Mutating a minibinder against an XRE-family transcriptional regulator

The target is a transcriptional regulator with an XRE-family HTH domain, from an unclassified Sphingopyxis.

Target sequence: MDSPPRATSGTESFGTRLRRLRVTRRLSQMQLAADLNVSVPAISAWEKDRTRPRHGRIEALGALLGVSTAELLGSDGREFSPDMLAESRAHIARVVGTTPDKVRILIEF

Starting binder sequence: SMAEAIEHLKRLATMIRNAGDNHDFFQTSYQEAVKKGAPKAKIEKYRKEAEKYKKYHKQLVQLFNIVFKAVAQ

Backbone model:
């Protein structure tokens, strides 16, 4: 095992994920900007979630970071789940002063 | 606790933004693939991803609103 499982969940913003992946690969913003032929301020703006890379840069960015497009976008395994509903029911129950089994959540499909 | 519920709402808000951004990416990929006459399998893959994130985003917004209302009371 080369490392503990990394959270690739949707709870990490694109900018945070980009910075994490870049730092993990030991790439400076300057190195990444040069490789993509963009400015360093563009990289910084992406990492601060102020802008998003143009659609056409996503594949190249993933390749430079050594990840698939799906991993870069945080799109792996993103579906509405019973675990998310259970967590929400638990938080509601605790705040309201009841038990989770007495909390019903209705979501339109 | 209230603090835990607020942290849960923050996580939901991040998930909502990510789902919206992912929908926009795959919707654009779909539109580009149709315009270029890409293989049908590629077009269908992008269409399915875009629809998945559109539905997921809508569901997350509903859940956020439900949790927020419960916490705000």
């Amino acid at each position: 095992m080369d490392s503990p499982p990394r959270a690739t969940s949707g709870t990490e913003s694109f900018g945070t994920r980009l910075r994490r992946l870049r730092v993990t690969r030991r790439l400076s913003q300057m190195q990444l900007a040069a490789d993509l032929n963009v400015s360093v301020p563009a990289i910084s703006a992406w990492e601060k979630d102020r802008t998003r890379p143009r659609h056409g840069r996503i594949e190249a960015l993933g390749a430079l970071l050594g990840v698939s497009t799906a991993e870069l976008l945080g799109s792996d395994g993103r579906e509405f789940s019973p675990d998310m509903l259970a967590e929400s029911r638990a938080h509601i129950a605790r705040v309201v002063g009841t038990t989770p089994d007495k909390v019903r959540i209705l979501i339109e499909f | 606790s209230m603090a835990e519920a607020i942290e849960h709402l923050k996580r939901l808000a991040t998930m909502i933004r990510n789902a919206g951004d992912n929908h926009d990416f795959f919707q654009t990929s779909y539109q580009e693939a149709v315009k270029k006459g890409a293989p049908k399998a590629k077009i269908e893959k992008y269409r399915k991803e875009a629809e998945k994130y559109k539905k997921y985003h809508k569901q997350l917004v509903q859940l956020f609103n439900i949790v927020f209302k419960a916490v705000a009371q």

Every structure and every effect on binding described here comes from computation, not from an experiment.

1. What does L60→I do in the binder's second helix? It is predicted to leave binding about the same. Leucine and isoleucine both rest against the target's F80, so this contact seems to accept either hydrophobic shape. Nearby, binder V67 picks up target S88 while binder L63 loses target M84. The starting sequence remains the working design.

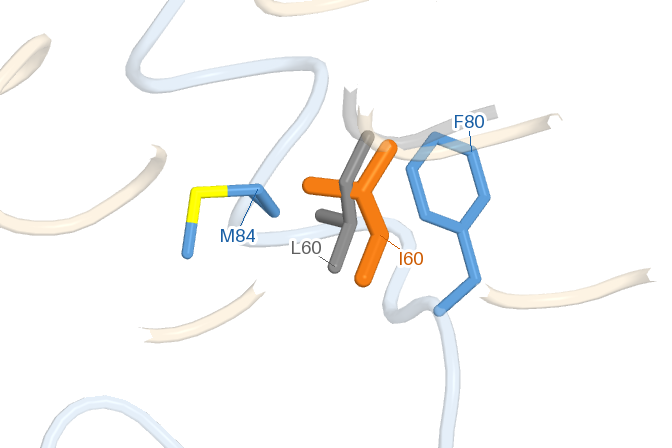
L60→I near the target's F80 and M84, with the old side chain in gray, the new one in orange and target residues in blue. Each close-up shows one of several predicted models, with close polar atoms joined by dashes; the discussion ignores those that don't recur across predictions.

2. How does the first helix respond to L12→R? The mutation is predicted to diminish binding. The leucine lies against the target's M84, whereas the model finds no reliable placement for the arginine. A charged group is probably a poor partner for that greasy methionine, though the uncertain geometry makes this tentative. L12 stays.

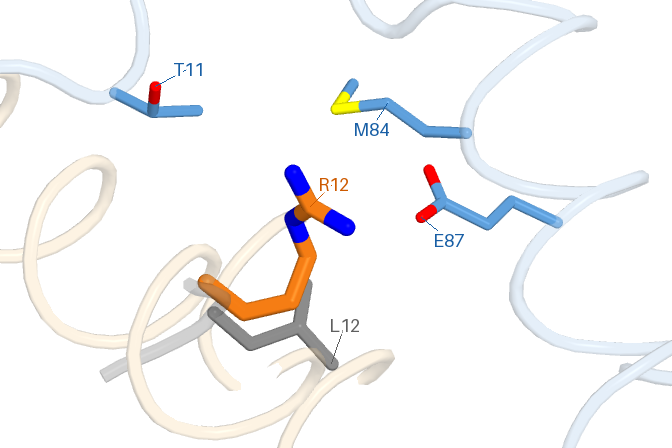
L12→R with the target's T11, M84 and E87.

3. What about H8→Y, one turn earlier in the same helix? This version is more likely to bind, by the model. Histidine sits against the target's E87, S88 and H91 and hydrogen-bonds to S88. Tyrosine keeps all of that and adds a hydrogen bond to the backbone of target M84, although binder L60 slips off target F80. The longer, hydroxyl-tipped ring plausibly reaches a partner that histidine cannot. Y8 joins the working design.

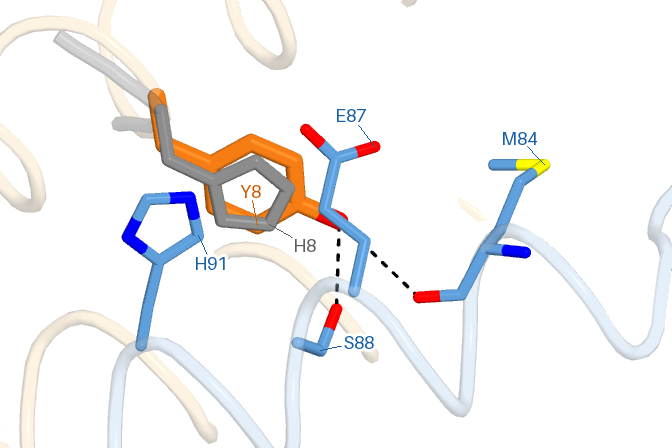
H8→Y with the target's M84, E87, S88 and H91.

4. Does M2→Y, at the start of the binder, make a difference? Predicted binding hardly moves. The methionine only grazes the target's V95, and the tyrosine makes no lasting contact, so this position appears to lie outside the interface proper. Binder V67 gains a contact with target I92, to no evident benefit, and M2 is retained.

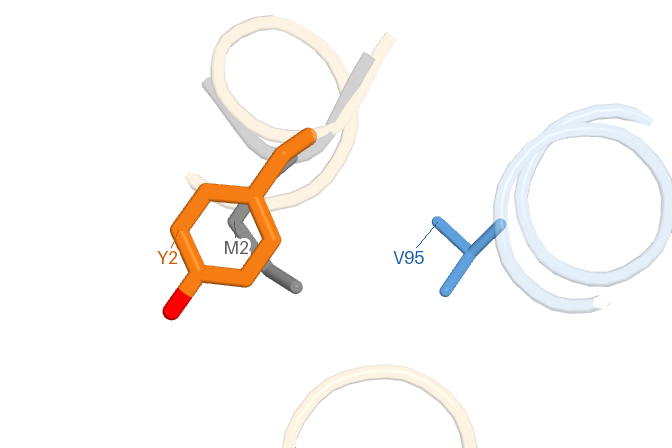
M2→Y with the target's V95.

5. What comes of N22→D in the first helix? The design becomes less likely to bind, by the model. Asparagine hydrogen-bonds to the backbone of the target's L73 and lies against L73 and S75. Aspartate trades these for salt bridges to target R52 and R78. It has no amide with which to donate to a backbone carbonyl, and the new charge pairs may not repay the lost fit beside L73. The mutation is dropped.

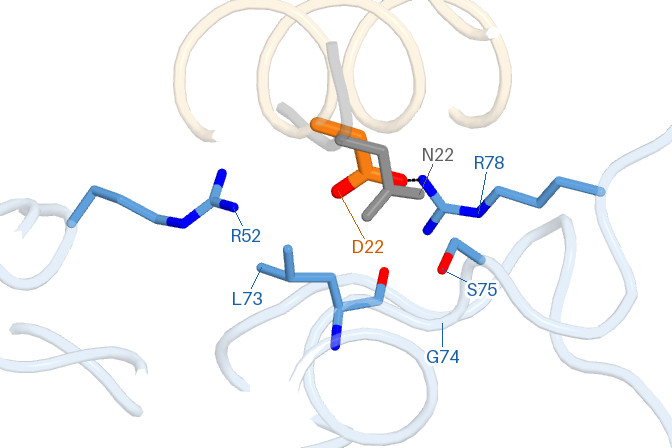
N22→D with the target's R52, L73, G74, S75 and R78.

6. How does L63→H fare in the second helix? It is predicted to diminish binding sharply. Leucine nestles among the target's F80, M84, S88 and I105, a mostly hydrophobic group. Histidine keeps F80, touches L85 and hydrogen-bonds to S88, but gives up M84 and I105. The likely lesson is that a hydrogen bond cannot make up for putting a flat, polar ring where a greasy side chain fits. The working design keeps L63.

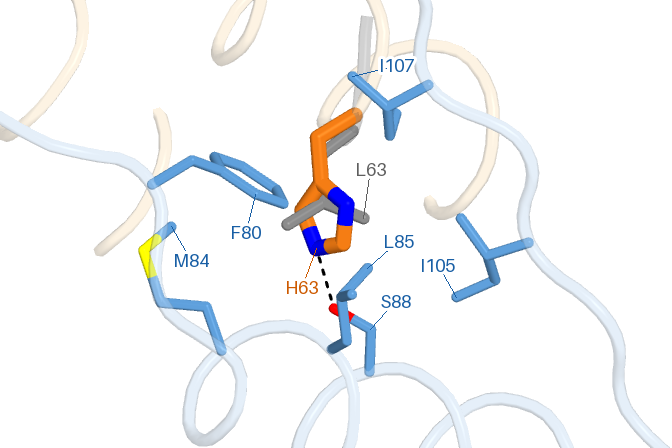
L63→H with the target's F80, M84, L85, S88, I105 and I107.

7. Earlier in that helix, what is the effect of Y53→Q? The model sees essentially no change in binding. Tyrosine lies against the target's S75 and hydrogen-bonds to its backbone, while glutamine just brushes it. Binder F26 takes up contact with S75 and binder N22 bonds to target R52, but binder N18 loses its bonds to the backbone of target G10 and E12. These shifts may roughly cancel. Y53 is left in place.

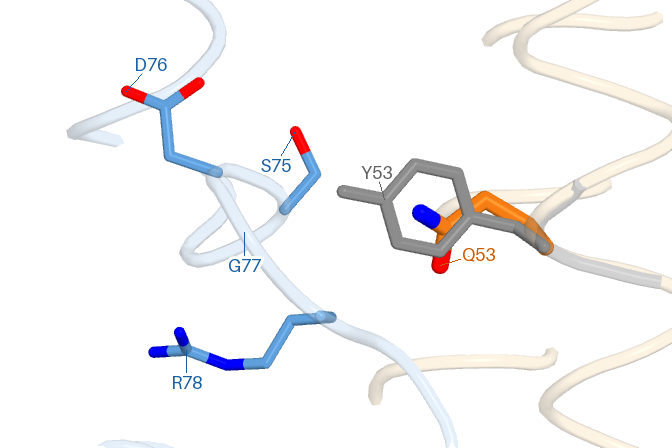
Y53→Q with the target's S75, D76, G77 and R78.

8. What follows from F25→I in the first helix? Binding is predicted to diminish. The phenylalanine spans the target's H55, I58, T69 and L73. Isoleucine holds on to H55 and I58 and touches R52, but no longer reaches T69 or L73. Binder T28 and S29 also lose H55, and new contacts, including a salt bridge from binder E32 to target R54, fail to compensate. Hydrophobicity seems insufficient here without the ring's breadth, so F25 remains.

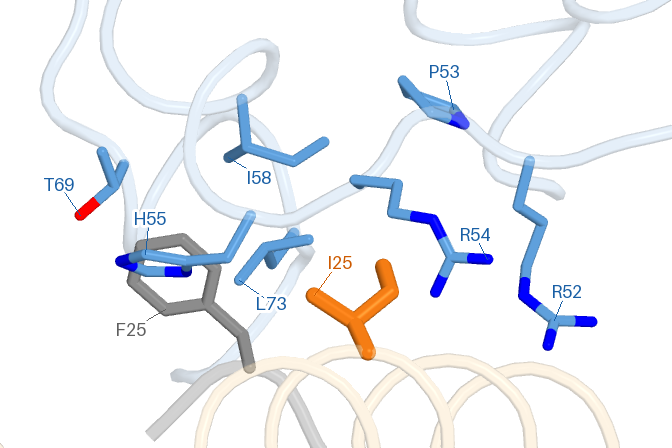
F25→I with the target's R52, P53, R54, H55, I58, T69 and L73.

9. And Y56→F, which removes a hydroxyl from the second helix? The design is about as likely to bind as before, by the model. Both rings lie along the target's R78, E79 and F80, and nothing changes elsewhere. This suggests that the ring supplies the contact and the hydroxyl adds little. The working design continues with Y56.

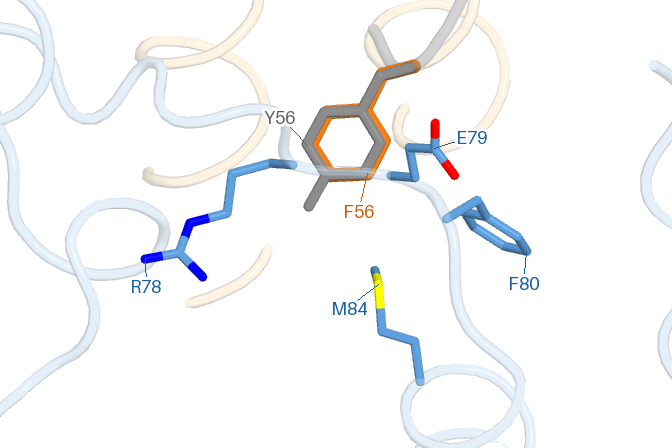
Y56→F with the target's R78, E79, F80 and M84.

10. Does E32→Y, late in the first helix, alter anything? It has no appreciable effect on predicted binding. Glutamate makes only glancing contact with the target's H55, and tyrosine settles on no target residue at all. Binder L60 regains target F80, but the aromatic ring itself apparently has nothing within easy reach. The mutation is not carried forward.

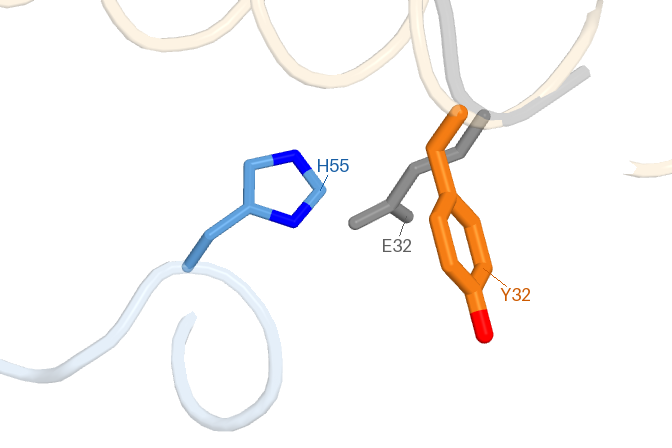
E32→Y with the target's H55.

11. Back at binder position 22, what does N22→V bring? It is predicted to boost binding greatly. Valine gives up asparagine's hydrogen bond to the backbone of target L73 and its contact with S75, and packs against the target's A70 and L73. Binder N18 shifts too, bonding to the backbone of target G74 in place of G10 and E12. Taken with the aspartate result, this suggests that the site prefers a compact nonpolar group to a polar or charged one. V22 enters the working design alongside Y8.

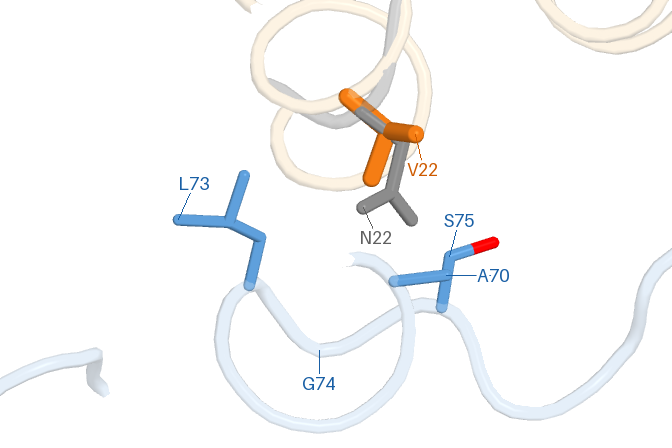
N22→V with the target's A70, L73, G74 and S75.

12. With that valine nearby, how does F25→T play out? The result is less likely to bind, by the model. Phenylalanine now covers the target's H55, I58, E59, T69 and L73. Threonine touches I58 and T69 and hydrogen-bonds to H55, but leaves E59 and L73, and binder V22 loses target A70. Like isoleucine, this shorter, branched side chain probably cannot cover the patch. F25 is kept.

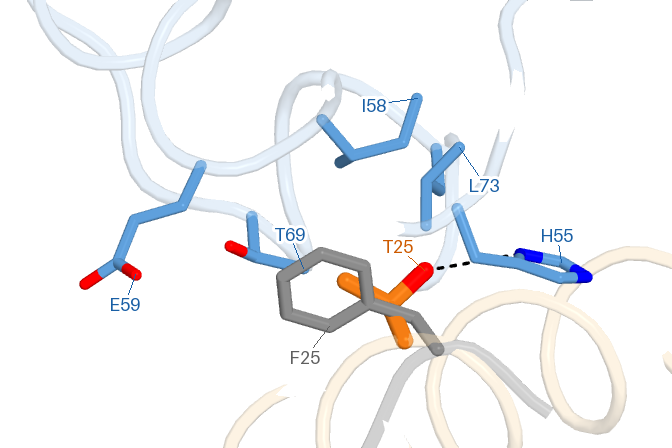
F25→T with the target's H55, I58, E59, T69 and L73.

13. What happens with Y8→R in the first helix? The model predicts diminished binding. Arginine retains only the contact with the target's H91, losing tyrosine's packing against E87 and S88 and its hydrogen bonds to S88 and the M84 backbone. It forms no salt bridge with target E87, and binder R11 loses its own. A rigid ring seems to suit this stretch of helix better than a flexible, charged chain. Y8 stays.

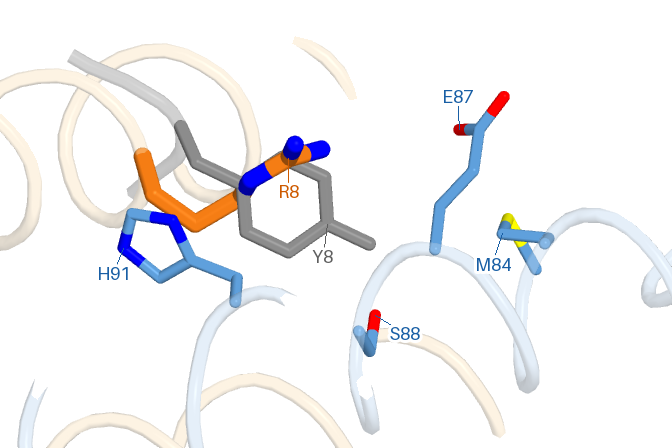
Y8→R with the target's M84, E87, S88 and H91.

14. Where does Q59→M, in the second helix, lead? Predicted binding stays roughly level. Glutamine and methionine both lie against the target's F80, I107 and F109. Those neighbors are hydrophobic, but the two side chains have similar reach, which may matter more here than polarity. Added contacts from binder K52 to target E79 and from binder V67 to target S88 and I92 bring no clear gain. Q59 is retained.

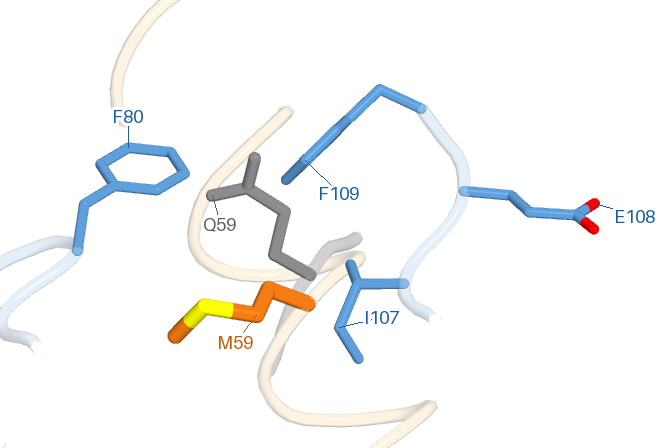
Q59→M with the target's F80, I107, E108 and F109.

15. Near the binder's C-terminus, what does A70→G do? By the model, the design is no more or less likely to bind. Alanine's methyl group rests on the target's I92, whereas glycine only skims I92 and V96. Binder V71 moves against I92, and binder L63 and V67 pick up target I107 and S88, perhaps making up for the missing methyl. The binder keeps its alanine.

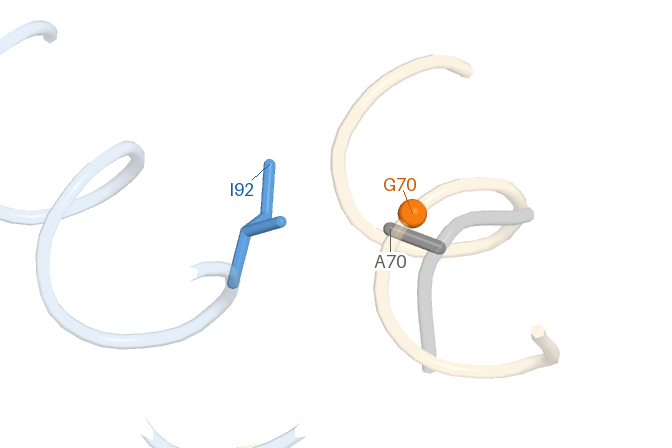
A70→G with the target's I92.

16. What is the result of Y53→G in the second helix? It is predicted to diminish binding severely. In the working design, the tyrosine now packs against the target's A70, as binder V22 does. Glycine loses this and scarcely reaches target R78. Binder N18 swaps its bond to target G74 for G10 and E12, and binder Q59 loses target F109. Glutamine was tolerated here, though before V22 arrived, so the cost may reflect a newer role for the ring, the lack of any side chain, or glycine's tendency to loosen a helix. Y53 remains.

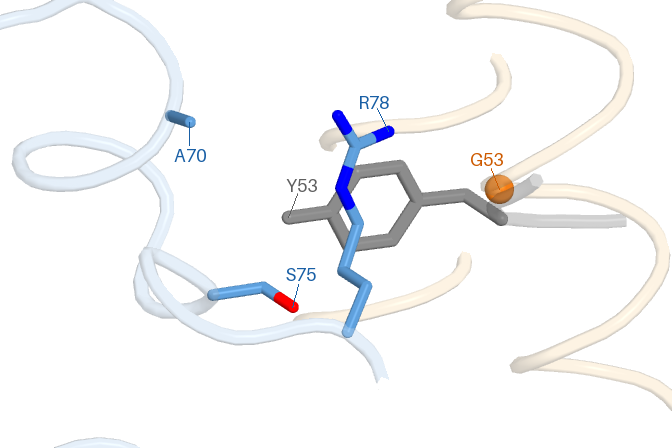
Y53→G with the target's A70, S75 and R78.

The best design overall carries H8→Y and N22→V. It is far more likely to bind than the starting sequence, by the model, and its interface is predicted with confidence.

Final binder sequence: SMAEAIEYLKRLATMIRNAGDVHDFFQTSYQEAVKKGAPKAKIEKYRKEAEKYKKYHKQLVQLFNIVFKAVAQ

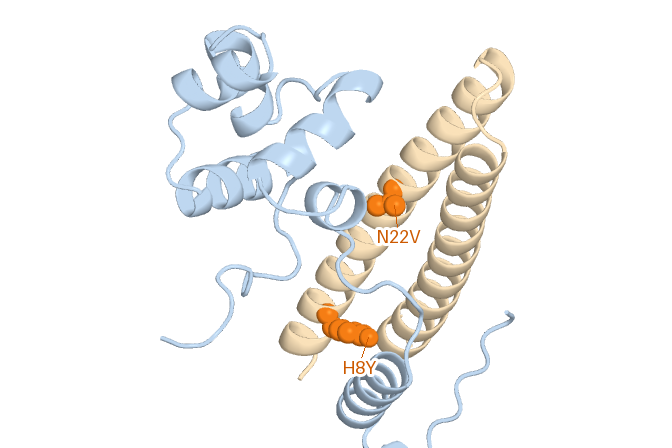
The whole final complex, with the target in pale blue, the binder in pale orange and the side chains that differ from the start as orange spheres.

So what does this target want from a binder? On the first helix, the predictions favor a tyrosine at position 8, lying along the target's E87, S88 and H91 and hydrogen-bonding to S88 and the M84 backbone. They favor a compact hydrophobic residue such as valine at 22, against target A70 and L73, and a broad aromatic ring at 25, across the patch from target H55 to L73. Binder E4, R11 and D21 form modelled salt bridges with target R94, E87 and R52, though none was mutated.

On the second helix, the predictions favor leucine at 63, among the target's F80, M84 and I105, and keeping a substantial side chain at 53, where tyrosine meets target A70. Binder positions 56, 59 and 60 also gather around target F80 and each accepts a similarly sized substitute, while the mutations at 2, 32 and 70 matter little.

The predictions argue against arginine at binder positions 8 and 12, aspartate at 22, shorter branched residues at 25, glycine at 53 and histidine at 63. In these models, a new salt bridge or hydrogen bond is generally a poor trade for a side chain that already packs well.